# A nanobody against a Bradyrhizobium transcriptional repressor

How do you grip a surface that is part helix and part loop, with greasy side chains lying right beside acids, amides and exposed backbone? Covering the greasy parts pays, but any polar group buried along the way gives up its water and needs a new partner. That is the problem posed by this site on a transcriptional repressor from Bradyrhizobium, and our binder is a nanobody of 122 residues.

The target sequence, which may be one domain of the protein: MSDDELRNILIDFGIRPTRQRVSLIDLLLESERRPATIKSVVKHVQDNRRPISRATVRKSLRAFERSGLMSSCVAMGSRETCFTLNQLPANGSKADGR

The starting nanobody: QVQLQESGGGLVQAGGSLRLSCAVSGSTSNIISIGWYRQAPGKQREFVASIYRSGVTSYRDSVKGRFTISRDNAKNTVYLQMNSLKPEDTAVYYCNAFAVDLSGGPKKYNYWGQGTQVTVSS

This is the structural model for those sequences.
Amino acid sequence: MSDDELRNILIDFGIRPTRQRVSLIDLLLESERRPATIKSVVKHVQDNRRPISRATVRKSLRAFERSGLMSSCVAMGSRETCFTLNQLPANGSKADGR
Amino acid sequence: QVQLQESGGGLVQAGGSLRLSCAVSGSTSNIISIGWYRQAPGKQREFVASIYRSGVTSYRDSVKGRFTISRDNAKNTVYLQMNSLKPEDTAVYYCNAFAVDLSGGPKKYNYWGQGTQVTVSS
């Protein structure tokens, strides 16, 4: 997706579309891995050389959760909070046929 | 409180075209996106296409260039134009509406239609 399309998706969820949030959601759409912890997202950001601090990642994931763009969970066998994207086009497994 | 009614399915030869319709009624103000999913026998339901309230569209890779999702706001209807149909496109096609209600904290809702059969013969 283009940056303008990603910005519009954030706006559709009522999220202010800062450059760092657009960059973060772009990465999350490319990665279809679920669930994702803050630690794993920070590592993915670093591996892709995105200038997003751990603090910004945490704040952005919480904003995505509050808006309904993402949900939080507790990973199996872990005490860490995990996050998953809700009903996004790039996520075939979240297409949820149940 | 959202009702979805699909129509336009049927039998078509490979290479043919169909247009699916999804009429949307009820409490639509919280809807973020409307989309199409499909399920073939013995397989998991899979994403096909979606359109967001802003007009952003997204497609499953295998249908890009063949399928087009569009919206008529005056009729509260979303369309899936399916061209160059293949036997692999045979499935029940479901309309989905994704909504978020923020009035008491974020609550997410998925609404589903009853489905319409698309059969593509070789």
């Amino acid at each position: 997706m283009s940056d303008d399309e990603l910005r519009n998706i954030l706006i559709d969820f009522g999220i202010r579309p800062t450059r760092q949030r657009v960059s973060l959601i772009d990465l999350l759409l490319e990665s279809e891995r679920r669930p994702a912890t803050i630690k794993s997202v920070v590592k993915h950001v670093q591996d892709n050389r995105r200038p997003i601090s751990r603090a910004t990642v945490r704040k952005s994931l919480r904003a995505f959760e509050r808006s309904g763009l993402m949900s939080s969970c507790v990973a199996m066998g872990s005490r860490e909070t995990c996050f998953t994207l809700n009903q996004l086009p790039a996520n075939g497994s979240k297409a949820d046929g149940r | 409180q959202v009702q979805l009614q699909e129509s336009g399915g049927g039998l078509v030869q490979a290479g043919g075209s169909l247009r699916l319709s999804c009429a949307v009624s009820g409490s639509t103000s919280n809807i973020i996106s409307i989309g199409w999913y499909r399920q073939a026998p013995g397989k998991q339901r899979e994403f096909v296409a979606s359109i967001y309230r802003s007009g952003v569209t997204s497609y499953r890779d295998s249908v890009k260039g063949r399928f087009t999702i569009s919206r008529d706001n005056a009729k509260n209807t979303v369309y899936l134009q399916m061209n160059s149909l293949k036997p692999e496109d045979t499935a029940v096609y479901y309309c989905n509406a994704f909504a978020v209600d923020l009035s008491g904290g974020p609550k997410k809702y998925n609404y589903w239609g009853q489905g319409t059969q698309v059969t593509v013969s070789s």

Every structure and outcome here comes from a computer prediction, with nothing measured. Numbering runs sequentially along each chain and follows no antibody scheme. In each round, a script makes one or more swaps in the template, our best design so far, and we compare the variant with that template.

## CDR3 beside the target's Gly68 and Asn86

We begin with p.Lys108Thr. The binder's Lys108, in CDR3, hydrogen bonds to target Ser71 and Asn86, but it also lies close to target Lys94.

This swap is predicted to stabilize the complex greatly, and it enters the template. Thr108 only brushes target Gly68 and Asn86, so new contacts hardly explain the gain. More likely, separating two positive charges is worth more than the lost hydrogen bonds.

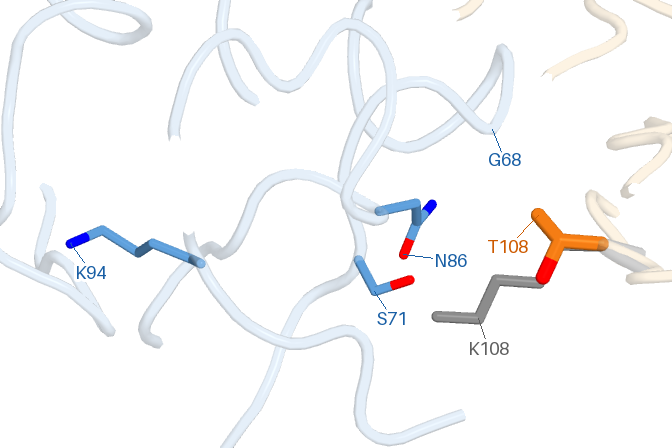
Binder swap p.Lys108Thr, with the old side chain in gray, the new one in orange, and target Gly68, Ser71, Asn86 and Lys94 in blue. These views use one predicted model apiece and draw its polar contacts as dashes; only those that persist from model to model count as bonds in the text.

## CDR2 and the surface around Ile9 and Leu88

Now take p.Ser58Phe, in CDR2. The small, polar serine just grazes target Met1 and Ala90.

The prediction is a more stable complex, so Phe58 is carried forward. Its ring lies against target Met1, Ile9, Leu88 and Pro89, apparently covering a nonpolar patch that serine leaves open. Elsewhere, binder Tyr52 gains contact with target Phe13 and Leu88, and binder Tyr37 hydrogen bonds to target Gln87.

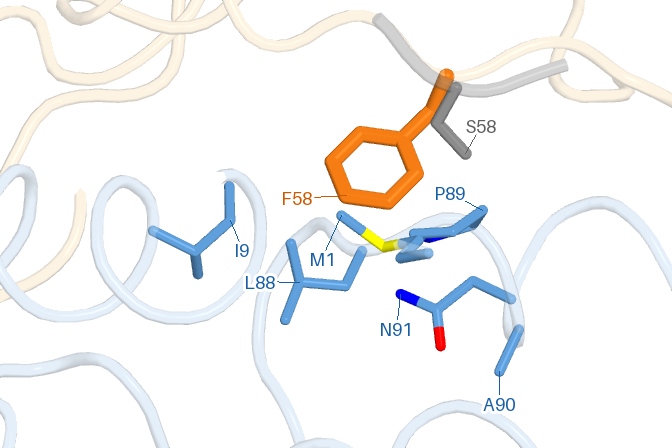
Swap p.Ser58Phe among target Met1, Ile9, Leu88 and Pro89.

The next round pairs two CDR2 swaps, p.Tyr52Phe/p.Val56Thr. Tyr52 rests on target Ile9, Phe13 and Leu88 and hydrogen bonds to the backbone of Gln87. Val56 leans on target Glu5 and Ile9.

Together they are predicted to destabilize the complex severely, and the template stands. Phe52 keeps target Phe13 and Leu88 but loses the hydrogen bond, while Thr56 makes only glancing contact with target Glu5 and Asn8. Both let go of Ile9. Either swap could be responsible.

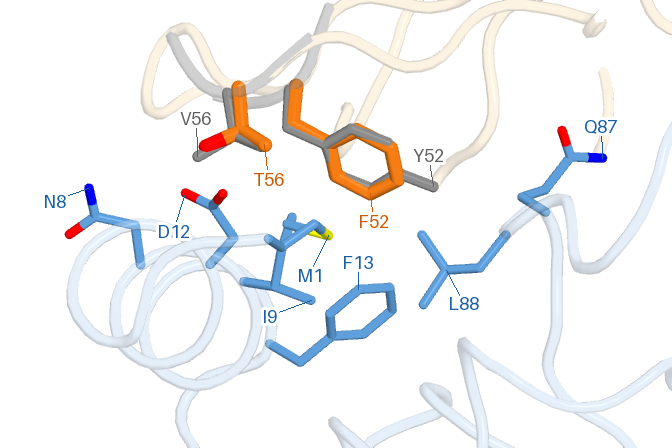
Swaps p.Tyr52Phe/p.Val56Thr, with target residues including Asn8, Ile9, Phe13, Gln87 and Leu88.

What about p.Tyr52His? It replaces that same tyrosine, with its nonpolar contacts and its bond to the target backbone, by a smaller, more polar ring.

We get a large predicted destabilization and set it aside. The model cannot place this variant reliably, so there are no new contacts to read. Presumably histidine is too short to reach the backbone and too polar for its greasy neighbors.

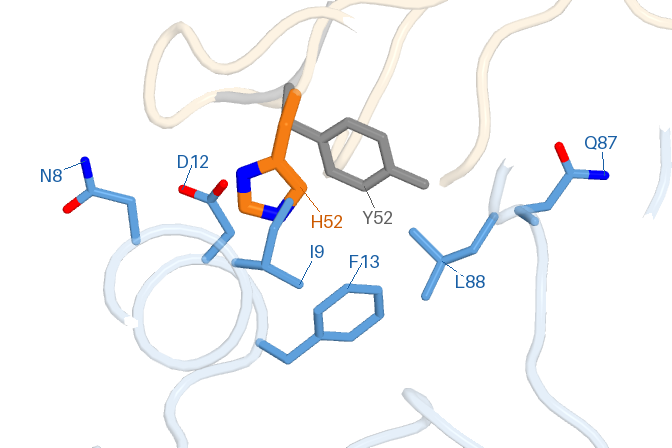
Swap p.Tyr52His laid onto the template's pose, near target Ile9, Phe13, Gln87 and Leu88.

Then comes p.Ser54Tyr/p.Phe58Tyr. Binder Ser54 touches target Asn8 and hydrogen bonds to target Asp12 through both backbone and side chain. Phe58 covers the patch of target Met1, Ile9, Leu88 and Pro89.

The complex is predicted to be far less stable, and neither swap stays. No dependable pose emerges. A bulky ring could disrupt the bonds to Asp12, or a hydroxyl could be unwelcome in the patch; this round cannot separate the two.

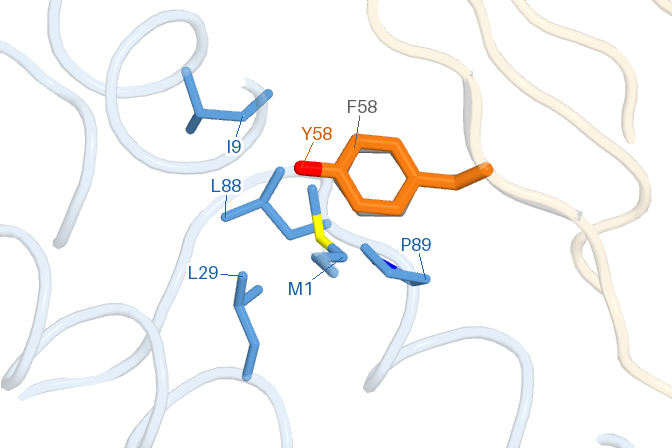
The p.Phe58Tyr swap of the pair, laid onto the template's pose, with target Met1, Ile9, Leu29, Leu88 and Pro89.

Now we see p.Phe58Tyr alone, adding just a hydroxyl to the ring that covers that patch.

This too is predicted to destabilize the complex sharply, again without a trustworthy pose, so Phe58 remains. The hydroxyl probably lacks either room or a partner in these nonpolar surroundings. This swap is enough to account for the previous result, which leaves the effect of Tyr54 unknown.

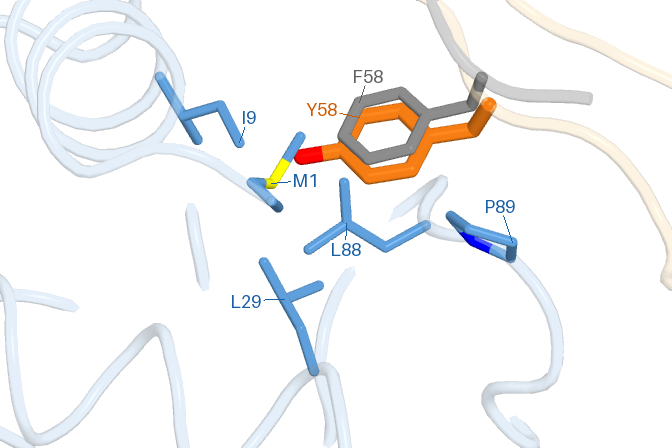
Swap p.Phe58Tyr beside target Met1, Ile9, Leu29, Leu88 and Pro89.

## The central side chains and the CDR3 rim

With p.Phe58Met/p.Phe98Tyr we change two loops at once. Phe58 sits on its nonpolar patch, while Phe98, in CDR3, lies against target Phe13, Asn86 and Gln87.

The pair is predicted to destabilize the complex, and we keep the template. Yet Met58 touches the same residues as before, and Tyr98 keeps its neighbors while adding hydrogen bonds to target Asn86 and the backbone of Gly68. The contacts do not explain the loss. Methionine's flexibility or the cost of stripping water from the hydroxyl might, but neither swap is isolated.

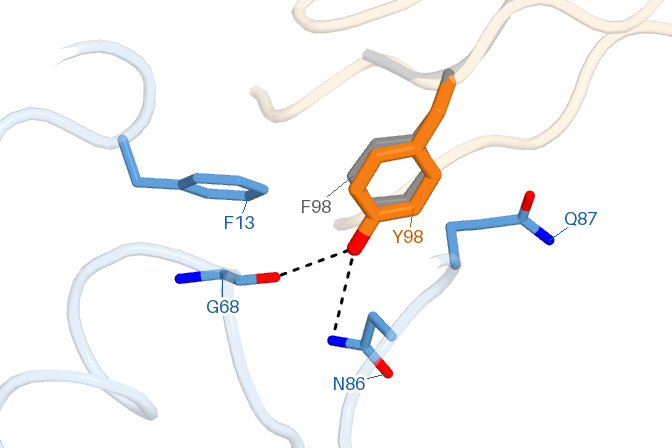
The p.Phe98Tyr swap of the pair, with target Phe13, Gly68, Asn86 and Gln87.

Consider p.Phe58Leu/p.Ala99Ser. Again we replace the ring on target Met1, Ile9, Leu88 and Pro89, this time along with a CDR3 alanine that has no lasting contact with the target.

Here the swaps are predicted to stabilize the complex, and both join the template. Leu58 touches just Met1 and Leu88 of that patch, and Ser99 still makes no lasting contact.

The surrounding interface rearranges. Binder Ser33 now hydrogen bonds to target Gln87, while binder Tyr37 and Asn110 stop doing so, and Tyr52 leaves target Phe13. In the framework, Tyr37 and Gln44 meet target Ala95 and Lys94, respectively. Perhaps the target's tail settles better, through a smaller residue at 58 or a subtly altered CDR3. We cannot credit either swap alone.

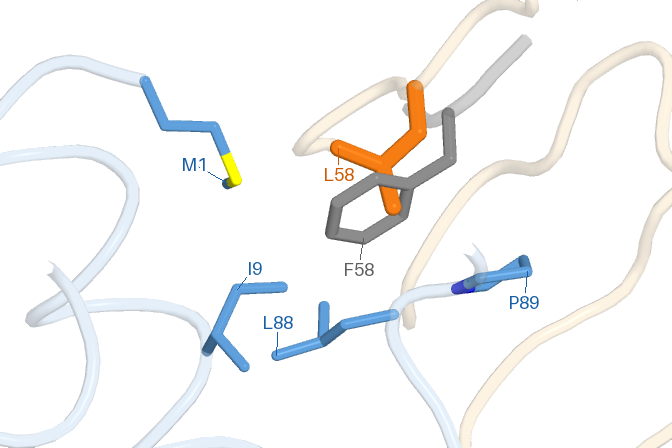
The p.Phe58Leu swap of the pair, with target Met1, Ile9, Leu88 and Pro89.

Next is p.Phe98Ser, which removes the ring lying against target Phe13, Asn86 and Gln87.

Predicted stability falls steeply, so the swap is dropped. The model finds no convincing arrangement for the two proteins. Serine probably leaves a hollow where the ring joined the target's helix to its tail.

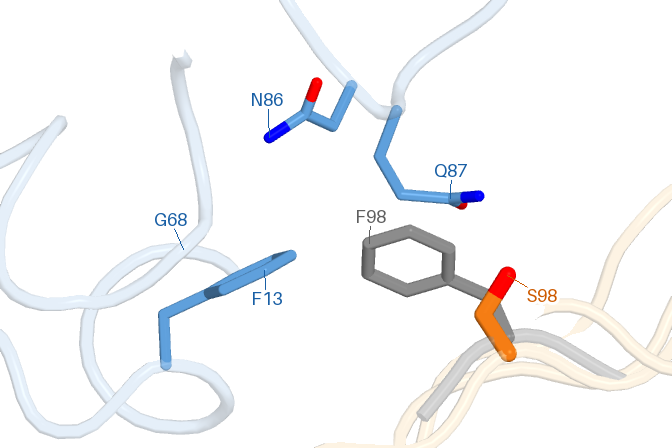
Swap p.Phe98Ser laid onto the template's pose, facing target Phe13, Gly68, Asn86 and Gln87.

Back in CDR2, we try p.Tyr52Val. In the current template, Tyr52 contacts target Ile9 and Leu88 and hydrogen bonds to Gln87 and the backbone of Leu88.

Valine is predicted to destabilize the complex heavily and is not retained. The pose is again unresolved. Being nonpolar is apparently not enough: valine has neither tyrosine's reach nor its hydroxyl.

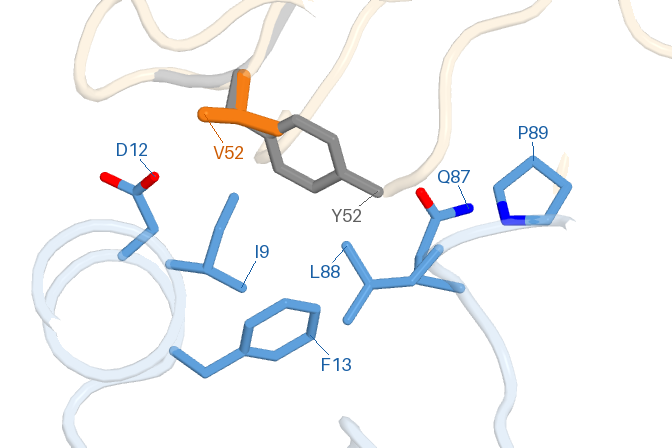
Swap p.Tyr52Val laid onto the template's pose, near target Ile9, Phe13, Gln87 and Leu88.

The swap p.Val100Leu lengthens a CDR3 side chain that rests on target Gly68.

A much less stable complex is predicted, and Val100 stays. Leucine reaches target Ser67 as well as Gly68, and binder Leu58 picks up target Pro89. However, binder Ser33 loses target Gln87, and framework Gln44 and Arg45 lose their respective holds on target Lys94 and Ala95. The extra bulk may prop the binder away from the tail.

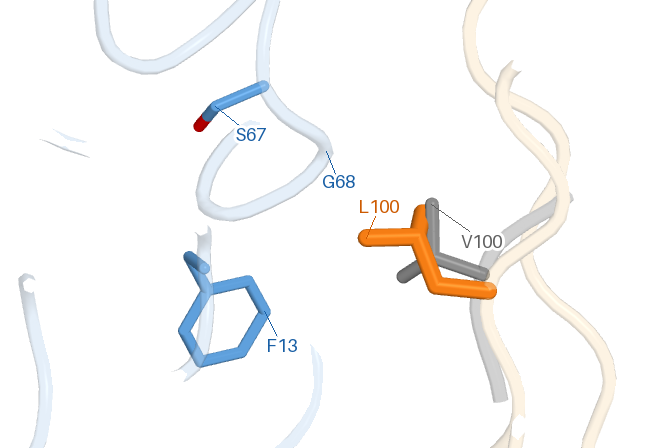
Swap p.Val100Leu with target Phe13, Ser67 and Gly68.

Now for p.Tyr52Phe/p.Leu102Arg. Tyr52 has its packing and hydrogen bonds around target Ile9, Gln87 and Leu88, while Leu102, in CDR3, lies on target Ser67.

This combination is predicted to destabilize the complex, leaving the template unchanged. Phe52 touches target Phe13 and Leu88 but makes no hydrogen bonds. Arg102 bonds to the backbone of target Phe13 and Ser67, and binder Asn110 regains target Gln87, while the holds made by binder Ser33, Gln44 and Arg45 disappear. The missing hydroxyl is a plausible cause, as in the earlier Phe52 pair, although Phe52 is not tested alone.

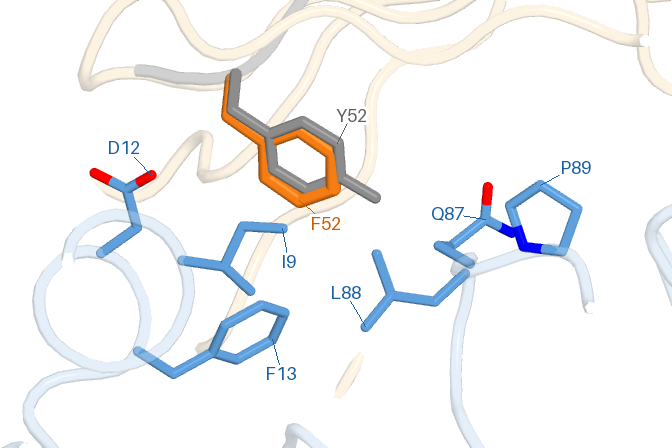
The p.Tyr52Phe swap of the pair, with target Ile9, Phe13, Gln87 and Leu88.

## Around the target's Phe13 and Gln87

With p.Phe98Leu, the flat ring against target Phe13, Asn86 and Gln87 becomes a branched side chain, still nonpolar.

The predicted destabilization is large, and Phe98 keeps its place. Leu98 holds only target Phe13, and the binder shifts. Binder Arg53 gains a salt bridge to target Asp12, but contacts with the tail at Gln87, Lys94 and Ala95 are lost. The ring's breadth seems necessary to span helix and tail.

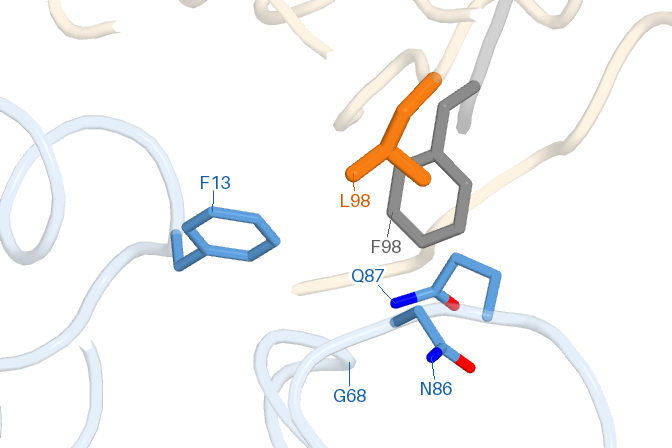
Swap p.Phe98Leu with target Phe13, Gly68, Asn86 and Gln87.

In p.Tyr52Ser, the tyrosine that touches target Ile9 and Leu88 and bonds to the tail gives way to a hydroxyl without a ring.

Serine is predicted to destabilize the complex drastically, and we discard it. No reliable pose comes back. Taken with the other variants here, this suggests that the ring both fills the space and delivers the hydroxyl to its partners.

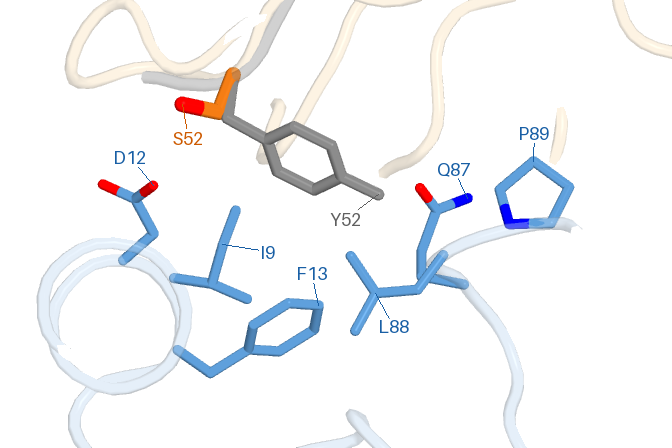
Swap p.Tyr52Ser laid onto the template's pose, near target Ile9, Phe13, Gln87 and Leu88.

We move to CDR1 for p.Ile32Met. The isoleucine sits against target Asp12 and Phe13.

The complex is predicted to lose much of its stability, so Ile32 stays. Methionine touches the same residues, so its own contacts offer no explanation. Farther away, binder Tyr37 and Arg45 release target Ala95, and Tyr52 gains target Phe13 but loses its bond to the Leu88 backbone. Isoleucine's stiffer, branched shape may seat the binder more precisely.

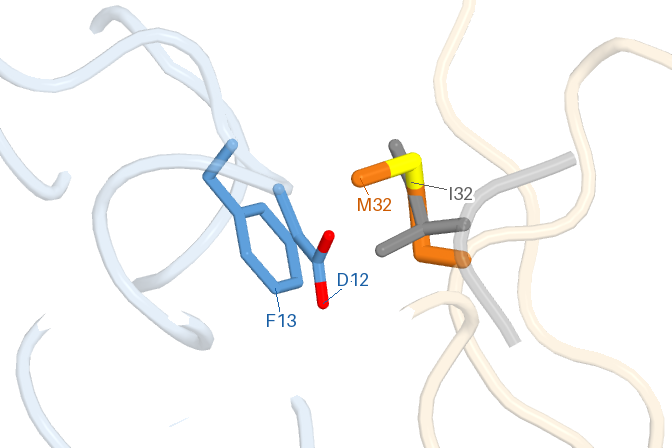
Swap p.Ile32Met against target Asp12 and Phe13.

Then p.Asn110Ser shortens a CDR3 residue that, in this template, only skims target Gly97.

It is predicted to destabilize the complex and is left out. Ser110 lightly touches target Gln87, and the pose moves. Some packing is gained, including binder Arg53 on target Asp12, but binder Ser33, Tyr37 and Gln44 lose their tail contacts. Asn110 may act indirectly, perhaps by supporting the shape of CDR3.

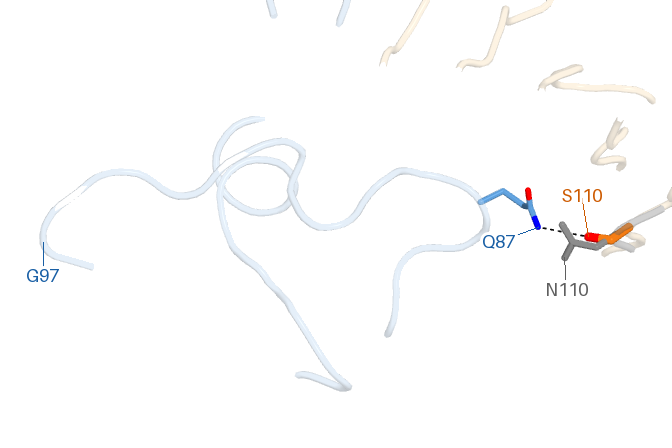
Swap p.Asn110Ser with target Gln87 and Gly97.

## The assembled interface

The best design overall is the template established by p.Phe58Leu/p.Ala99Ser. Relative to the start, it carries p.Ser58Leu/p.Ala99Ser/p.Lys108Thr. It is predicted to form a far more stable complex, with a confidently modeled interface.

Its sequence: QVQLQESGGGLVQAGGSLRLSCAVSGSTSNIISIGWYRQAPGKQREFVASIYRSGVTLYRDSVKGRFTISRDNAKNTVYLQMNSLKPEDTAVYYCNAFSVDLSGGPKTYNYWGQGTQVTVSS

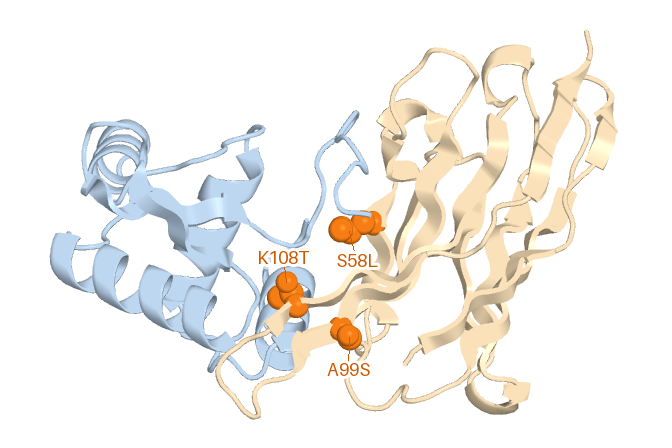
The whole final complex, with the target in pale blue, the binder in pale orange and the side chains that differ from the start as orange spheres.

So what does this target want? The predictions favor a binder that holds the helix around Ile9, Asp12 and Phe13 together with the tail from Asn86 onward. Binder Tyr52 and Phe98 bridge those parts, the first with a ring and a hydroxyl, the second with a broad, plain ring. They also favor a nonpolar residue at binder position 58, leucine or phenylalanine, along with branched Ile32, compact Val100, Asn110 and a small, neutral residue at 108.

Around this core, binder Ser54 bonds to target Asp12, Ser33 bonds to target Gln87, and Val56 covers target Ile9. Framework residues, including Tyr37, Gln44, Arg45 and Phe47, receive the tail. None of these is changed on its own, so their roles rest on the modeled contacts.

The predictions argue against a lysine near target Lys94, tyrosine at binder position 58, smaller side chains at 52 or 98, and extra bulk at 100. They also warn against trusting a new hydrogen bond or salt bridge by itself, since several variants gain one and still come out less stable in the model, often while loosening their hold on the tail.